# Shaping an antibody against a Ferrovibrio response regulator

The target is a response regulator from Ferrovibrio, possibly just one domain of it, and the binder is an antibody Fv.

Target sequence: MARILIVDDEPALRESLVVALHKAGHGVTSVGDGQAALEAAEKLPFEVVITDLIMPNVDGLEAIKRFRKTSEHVRIIAMSGGGRTRQFDVLDYARQFGADEAIAKPFRIAELLGLVRKVLGEPALGEPVHGDPGKD

Starting design: VH: EVQLVESGGGLVQPGRSLRLSCAASGFTISSYRMHWVRQAPGKGLEWVSGIRNDDLFIDYADSVKGRFTISRDNAKNSLYLQMNSLRAEDTALYYCAKESFASGSTRELDFYWGQGTLVTVSS VL: DIQMTQSPSSLSASVGDRVTITCRASQSVGIIANWFQHKPGKAPKLLIYGADDLLSGVPSRFSGSGSGTDFTLTISSLQPEDFATYYCQQFWFSYPRTFGQGTKLEIK

Computed backbone of the complex, before any changes:
């Protein structure tokens, strides 16, 4: 159980992440941009922030840097979409500015849930349960 | 200790080719973003090209795209710049640079530079 | 390419003065901007990364600010060793890196 902030300007993805993280037992707050994320963090101490990097207004890298300056304990997962050849540069800089983990869009929800468990120090689980036909 | 030593500069005629080398020591070149930056006489700094782990992360300034090729040899721990169809405006001091975090516990971006190698393109 | 335009192109100032150099990007680069110092005969030196993070070992009289398109480098009390040319640089996503044209700072 952790308090999680989701920051993404795509409502459909944001809603899907909220549902999945609630189902995993987390408390979830979601916002649409980096400024709203900073304001939400003034109200509640989040343990995990999951943020998109390319957003209008305050972008995800600025948000990551501000979150890291205010807390060394918050866990930060960066998400990014874009051209395939350029995604790694963006995610690498996210790590350099303070993200603990980074994931390229598109990703499966199970992959993101695994990163959440990882940054919380929880034991790794097996293969994803849903949406994967399974090979085991 | 990080060290970068550029070589291969010299005087060449327009239209000719030249290959610059940058020998790296104190770190593994394939683990870091590497850059070529140049400065023409009396001008400012111009980023020329950058490379990381593989060809997926190679880019060039518009002024050199199609004429210059960045590469590395991991066995020799060396970075290269192949410069074809050289023009007078390519005359510059060429620096090799490494992007990295400073050592210790910070997530600080830093840059380490060689001394540069001079390329003069003149008839 | 994203153009970085510095102002002024040069300036003269006295020891102890407060100096401000500005840089404007042709499109938003968020906080993805660096400031370099370059002295004749030396390699360039990074002073500030990510708009306002001062590199370790850089004197505290240097500071950076800004985001989006407008960035500022400030020297609060100019020292004789600060004679140099200063460059802003952007490294925004999926774009080639670009430097500003430079600001030459001369000490009176």
């Amino acid at each position: 159980m952790a308090r999680i902030l989701i920051v993404d300007d795509e409502p459909a993805l944001r809603e899907s992440l909220v549902v999945a993280l609630h189902k995993a037992g987390h408390g979830v707050t979601s916002v649409g941009d980096g400024q709203a994320a900073l304001e939400a963090a003034e109200k509640l101490p989040f343990e995990v922030v999951i943020t998109d990097l390319i957003m209008p207004n305050v972008d995800g890298l600025e948000a990551i840097k501000r979150f890291r300056k205010t807390s060394e304990h918050v866990r930060i997962i960066a998400m990014s979409g874009g051209g395939r050849t350029r995604q790694f540069d963006v995610l690498d800089y996210a790590r350099q500015f303070g993200a603990d983990e980074a994931i390229a869009k598109p990703f499966r929800i199970a992959e993101l849930l695994g990163l959440v468990r990882k940054v919380l120090g929880e034991p790794a689980l097996g293969e994803p349960v849903h949406g994967d036909p399974g090979k085991d | 200790e990080v060290q970068l030593v550029e070589s291969g500069g010299g005087l060449v005629q327009p239209g000719r080719s030249l290959r610059l080398s940058c020998a790296a020591s104190g770190f593994t070149i394939s683990s870091y973003r590497m850059h070529w930056v140049r400065q023409a006489p009396g001008k400012g700094l111009e980023w020329v090209s950058g490379i990381r782990n593989d060809d997926l992360f190679i880019d060039y300034a518009d002024s050199v795209k199609g004429r210059f090729t960045i590469s590395r040899d991991n066995a020799k721990n060396s970075l290269y710049l192949q410069m074809n169809s050289l023009r007078a405006e390519d005359t510059a001091l060429y620096y090799c640079a490494k992007e990295s975090f400073a050592s210790g516990s910070t997530r600080e971006l830093d840059f380490y530079w060689g001394q540069g190698t001079l390329v003069t393109v003149s008839s | 390419d994203i153009q970085m335009t510095q102002s002024p192109s040069s300036l003269s100032a006295s020891v102890g003065d407060r100096v401000t150099i500005t840089c404007r990007a042709s499109q938003s680069v968020g906080i993805i901007a660096n400031w370099f110092q370059h002295k004749p005969g030396k390699a360039p030196k990074l002073l500030i990364y990510g708009a306002d993070d001062l590199l370790s070992g850089v004197p505290s009289r240097f500071s950076g600010s800004g985001s989006g398109t407008d960035f500022t480098l400030t020297i609060s009390s100019l020292q004789p060793e600060d004679f140099a040319t200063y460059y802003c640089q952007q490294f925004w996503f999926s774009y080639p890196r670009t430097f500003g044209q430079g600001t030459k700072l001369e000490i009176k």

Residues are numbered sequentially along each chain, not by an antibody scheme. Every structure and outcome here comes from a prediction model, and no binding was measured.

The starting design surrounds target Y93, which touches VH R33 and VL F91 and hydrogen-bonds with VH E99 and VL R97. Nearby, VL I31 and I32 lie against target L61. Salt bridges flank this patch: VH R33 pairs with target D89 and D92, and VL D52 and D53 with target K65 and K69. Each variant is built on the running best and compared with it.

## Around target Y93

What does VH L56I with VL I31L/R97K do?

Prediction: It scores far below the starting design. In that design, VL I31 rests on target L61 and E62, VL R97 bonds to target Y93, and VH L56 has no stable contact. Even conservative swaps alter branching and reach, but the model cannot place this variant reliably, so the cause stays open.

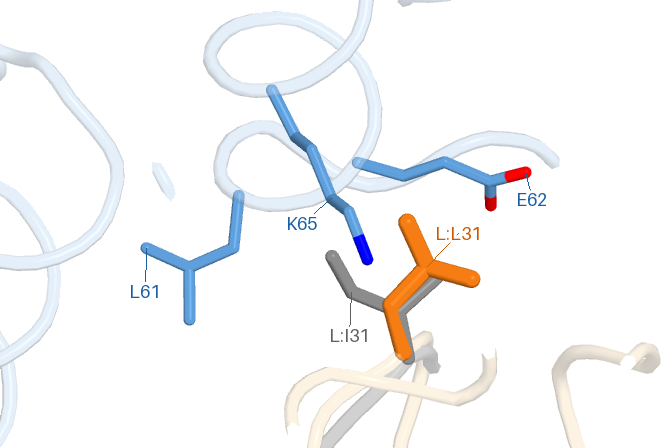
VL I31L, laid onto the earlier pose, near target L61, E62 and K65, with the old side chain gray, the new one orange and target residues blue, as in all close-ups. In every panel, a dashed line is a polar contact in that particular model; some don't hold up in repeat predictions, and the text doesn't count them.

How about VH F57G/E99V with VL F91L?

Prediction: The combination is very damaging in the model, and no dependable pose emerges. It removes the rings of VH F57, which touches target T85, and VL F91, which touches target Y93. Valine also cannot supply the hydrogen bond from VH E99 to that tyrosine. Any of these could matter.

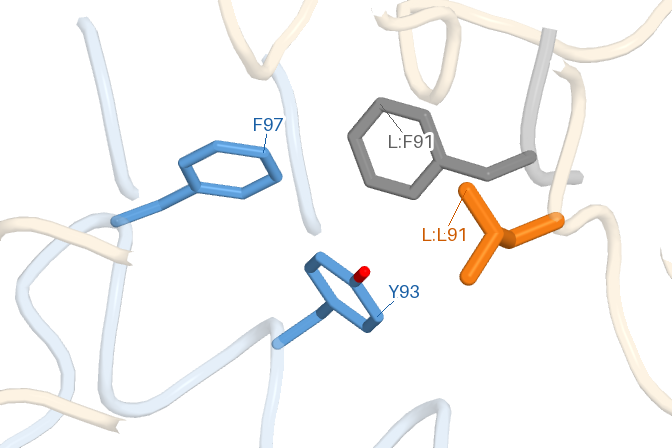
VL F91L beside target Y93 and F97.

What follows from VH R33H/R107D?

Prediction: By the model, this variant is far less likely to bind. VH R33 loses its long, charged side chain next to target D89 and D92, while an acid replaces VH R107 beside target Q96 and G98. Losing positive charge near an acidic patch is a plausible cause, though the new pose is too uncertain to check.

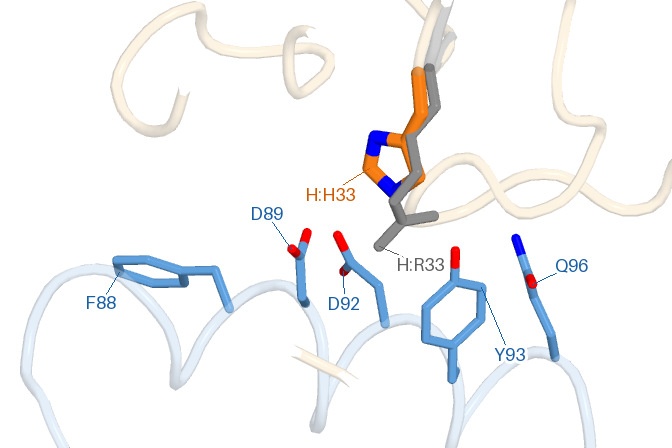
VH R33H, laid onto the earlier pose, near target F88, D89, D92, Y93 and Q96.

## CDR-L1 and the heavy-chain loops

What happens with VH S100Y and VL G30S/I32L?

Prediction: The modelled interface improves, and this becomes the running best. VH Y100 reaches target Q96, where serine had no steady partner. VL S30 turns a glancing contact with target D59 into a hydrogen bond, and VL L32 adds target Y93 to its contacts with L61 and F97. VL S67 also gains a bond to target E62. Any of the changes could contribute.

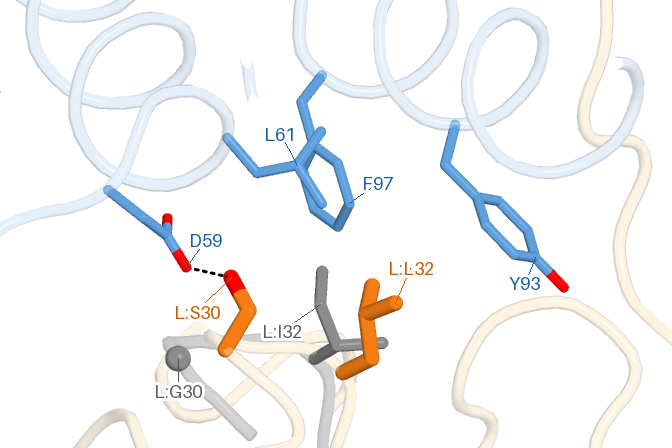
VL I32L and G30S with target D59, L61, Y93 and F97.

How does VH R52Q/F101Y with VL L32D fare?

Prediction: It scores far below the running best and has no trustworthy pose. Glutamine removes the charge that pairs VH R52 with target D89, and aspartate puts a charge where VL L32 meets the hydrophobic target L61, Y93 and F97. Both look costly. VH F101 only grazes target Q96, so its new hydroxyl is harder to judge.

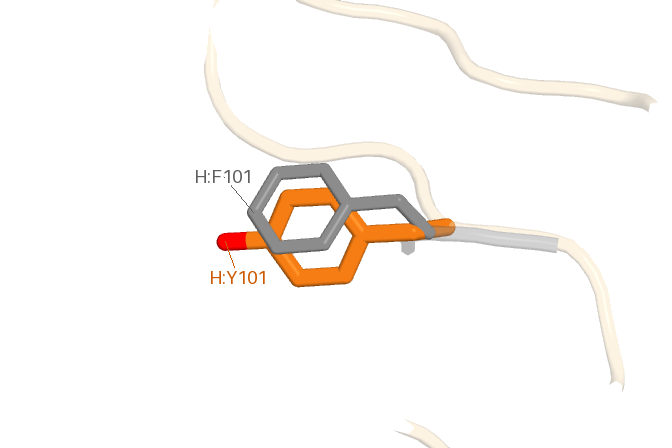
VH F101Y, laid onto the earlier pose, with no target residue close enough to draw.

What about VH R33L with VL L32I?

Prediction: The modelled interaction gets weaker. VH L33 has no lasting contact, whereas arginine bridged to target D89 and D92 and lay against Y93. VL I32 keeps target L61 and F97 but lets go of Y93. The lost salt bridges are a likely cause, though the changes cannot be separated.

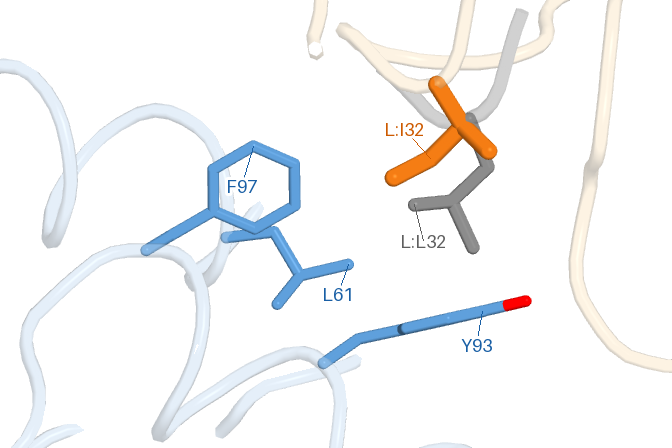
VL L32I among target L61, Y93 and F97.

## CDR-L3 and its neighbours

Where does VH L56S with VL W92N/F93P lead?

Prediction: The set is advantageous in the model and joins the running best. VL P93 gives up phenylalanine's contacts with target I54, L61 and D89, keeps V90 and Y93, and meets R86 through packing and a backbone hydrogen bond. VH F57 and VH D59 also engage target R86, and VH R52 gains a salt bridge to target D92. Neither VH S56 nor VL N92 holds a steady contact. The gain may come from the loops settling around target R86.

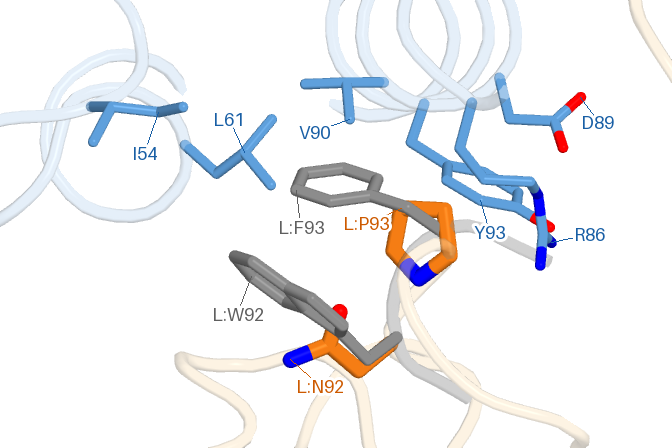
VL F93P and W92N with target I54, L61, R86, D89, V90 and Y93.

What is the effect of VL L32P/R97H?

Prediction: The modelled interface deteriorates sharply. VL P32 keeps target F97 but loses L61, and the shorter VL H97 drops the hydrogen bond to target Y93, although VH E99 picks one up. VL S30 and I31 lose contacts too, suggesting that proline distorts CDR-L1.

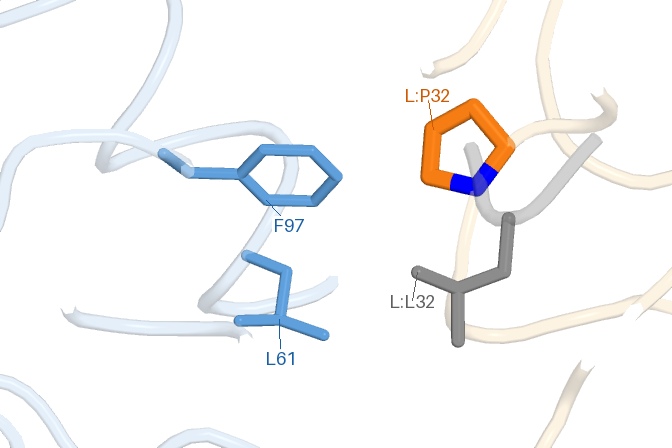
VL L32P beside target L61 and F97.

And VH F57S with VL P93F?

Prediction: The pair scores about level with the running best, which stays. VH S57 trades packing on target T85 and R86 for a hydrogen bond to D89. VL F93 regains target L61 and D89 and retains the backbone bond to R86, so that bond does not require proline. The changes may be neutral or may offset each other.

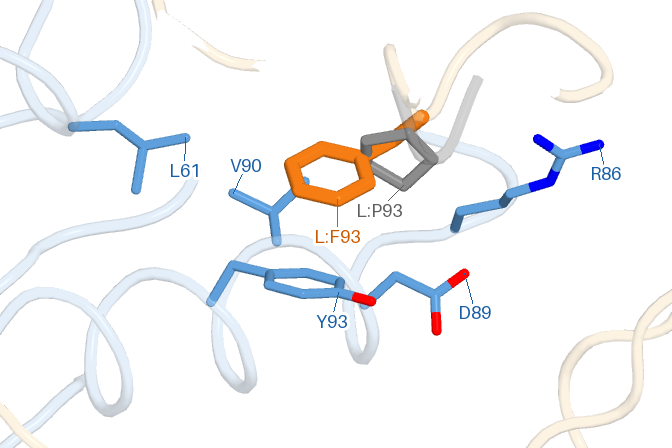
VL P93F with target L61, R86, D89, V90 and Y93.

## The charged flanks

What comes of VH R33K with VL D53S?

Prediction: Both are tolerated together, with no clear gain, and neither is kept. VH K33 preserves the salt bridges to target D89 and D92 and hydrogen-bonds to Y93. VL S53 replaces salt bridges to target K65 and K69 with a hydrogen bond to K65. The neighbouring VL D52 may provide enough negative charge.

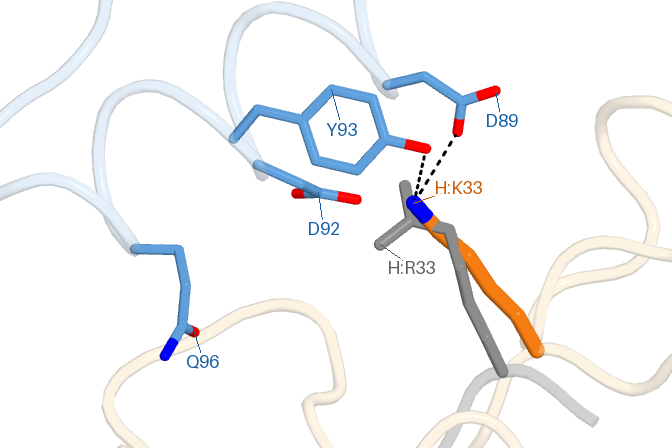
VH R33K near target D89, D92, Y93 and Q96.

How does the model respond to VH G104L with VL I31R/A51R?

Prediction: This variant is less likely to bind, by the model. Both VL arginines form salt bridges with target E62, but VL R31 loses isoleucine's contact with target L61 and sits near the like-charged K65. VL G50 also loses its backbone bond to that lysine, while VH L104 merely brushes target R95. Repulsion and lost packing may outweigh the new bridges.

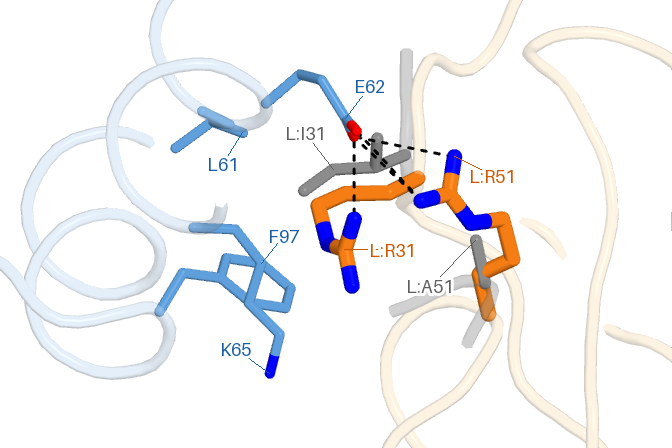
VL I31R and A51R with target L61, E62, K65 and F97.

## CDR-H2 and the light-chain loops

What does VH R33K/F57Y with VL F91A bring?

Prediction: The modelled interaction is essentially unchanged, and the running best stands. VH K33 bridges only to target D89 here. VH Y57 keeps its packing and adds a hydrogen bond to target R86, while VL A91 nearly loses touch with target Y93. The VL F91 ring seems dispensable in this combination.

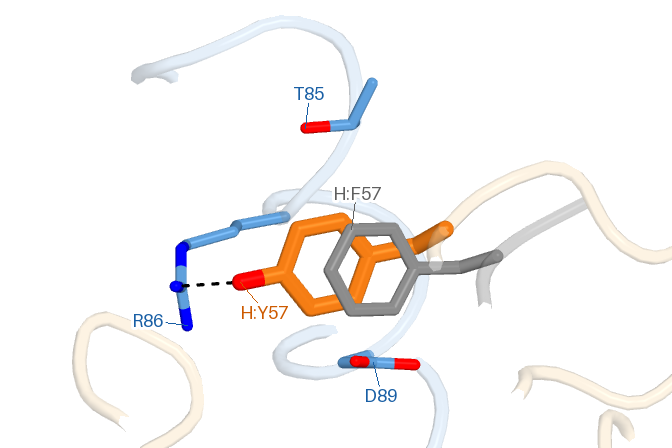
VH F57Y beside target T85, R86 and D89.

What about VL I31V/Y95N?

Prediction: It scores much the same and is not carried forward. The smaller VL V31 keeps isoleucine's contacts with target L61, E62, K65 and F97, perhaps because both branch close to the backbone. VL N95 makes a backbone bond to target R86, but VL Y95 does so in other variants too.

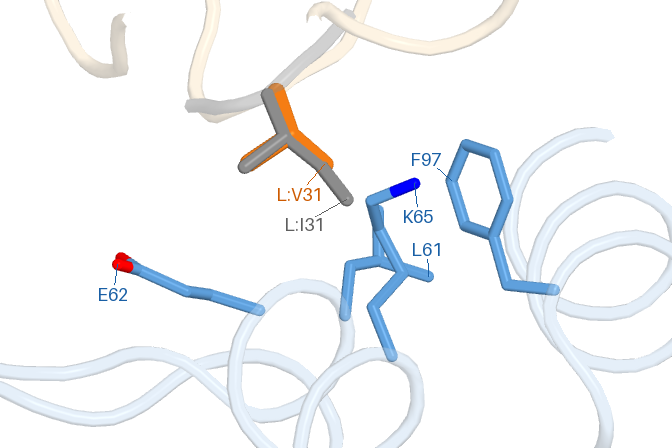
VL I31V with target L61, E62, K65 and F97.

How does VH F57S/F111D turn out?

Prediction: It scores above the running best and replaces it. VH S57 again swaps packing on target T85 and R86 for a hydrogen bond to D89. VH Y100 regains target Q96 and VL Y95 bonds to target R86, while VH R33 loses target D92 and Y93. VH position 111 has no steady contact before or after. Since VH F57S brought no gain alongside VL P93F, VH D111 may help indirectly, but the contacts do not settle this.

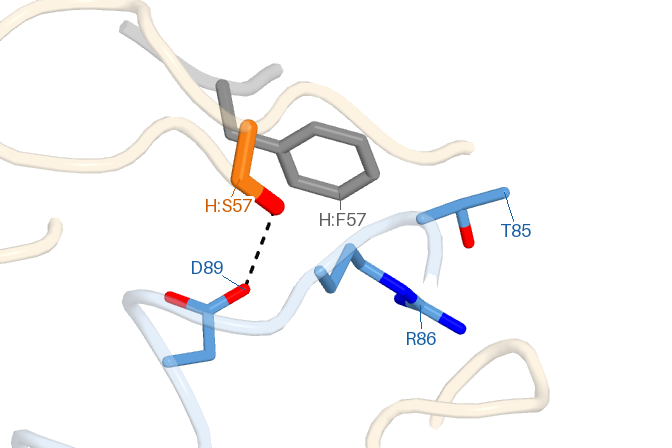
VH F57S beside target T85, R86 and D89.

## What this target wants

The overall best carries VH L56S/F57S/S100Y/F111D and VL G30S/I32L/W92N/F93P. It scores far above the start, with a moderately confident predicted interface.

Final design: VH: EVQLVESGGGLVQPGRSLRLSCAASGFTISSYRMHWVRQAPGKGLEWVSGIRNDDSSIDYADSVKGRFTISRDNAKNSLYLQMNSLRAEDTALYYCAKEYFASGSTRELDDYWGQGTLVTVSS VL: DIQMTQSPSSLSASVGDRVTITCRASQSVSILANWFQHKPGKAPKLLIYGADDLLSGVPSRFSGSGSGTDFTLTISSLQPEDFATYYCQQFNPSYPRTFGQGTKLEIK

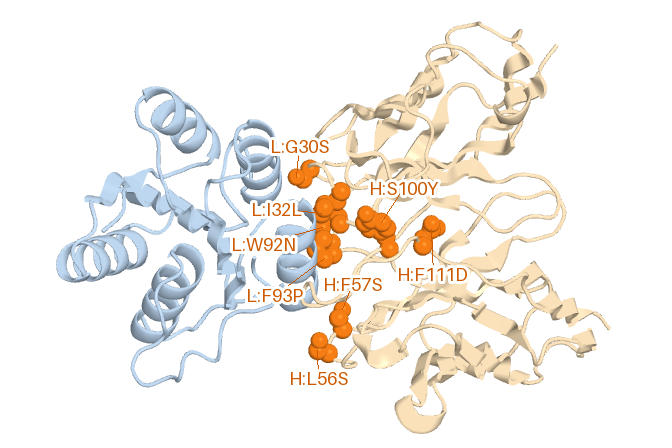
The whole final complex, with the target pale blue, the binder pale orange and side chains that differ from the start as orange spheres.

The predictions favor hydrophobic cover for target L61, Y93 and F97: isoleucine or valine at VL 31 and leucine at VL 32, with VL R97 hydrogen-bonding to the tyrosine. Target Q96 is met by aromatic rings at VH 100 and 101.

On the flanks, they favor complementary charge. Target D89 and D92 suit arginine or lysine at VH 33 and arginine at VH 52, while target K65 and K69 pair with VL D52. Target R86 takes VH D59 and backbone bonds from CDR-L3, and serines at VL 30 and VH 57 bond to target D59 and D89 respectively.

The changes to avoid, going by the predictions, are loss of charge at VH 33 or 52, aspartate or proline at VL 32, replacement of VL R97, and arginines near target K65. Each was tested alongside other changes, so these warnings are inferences.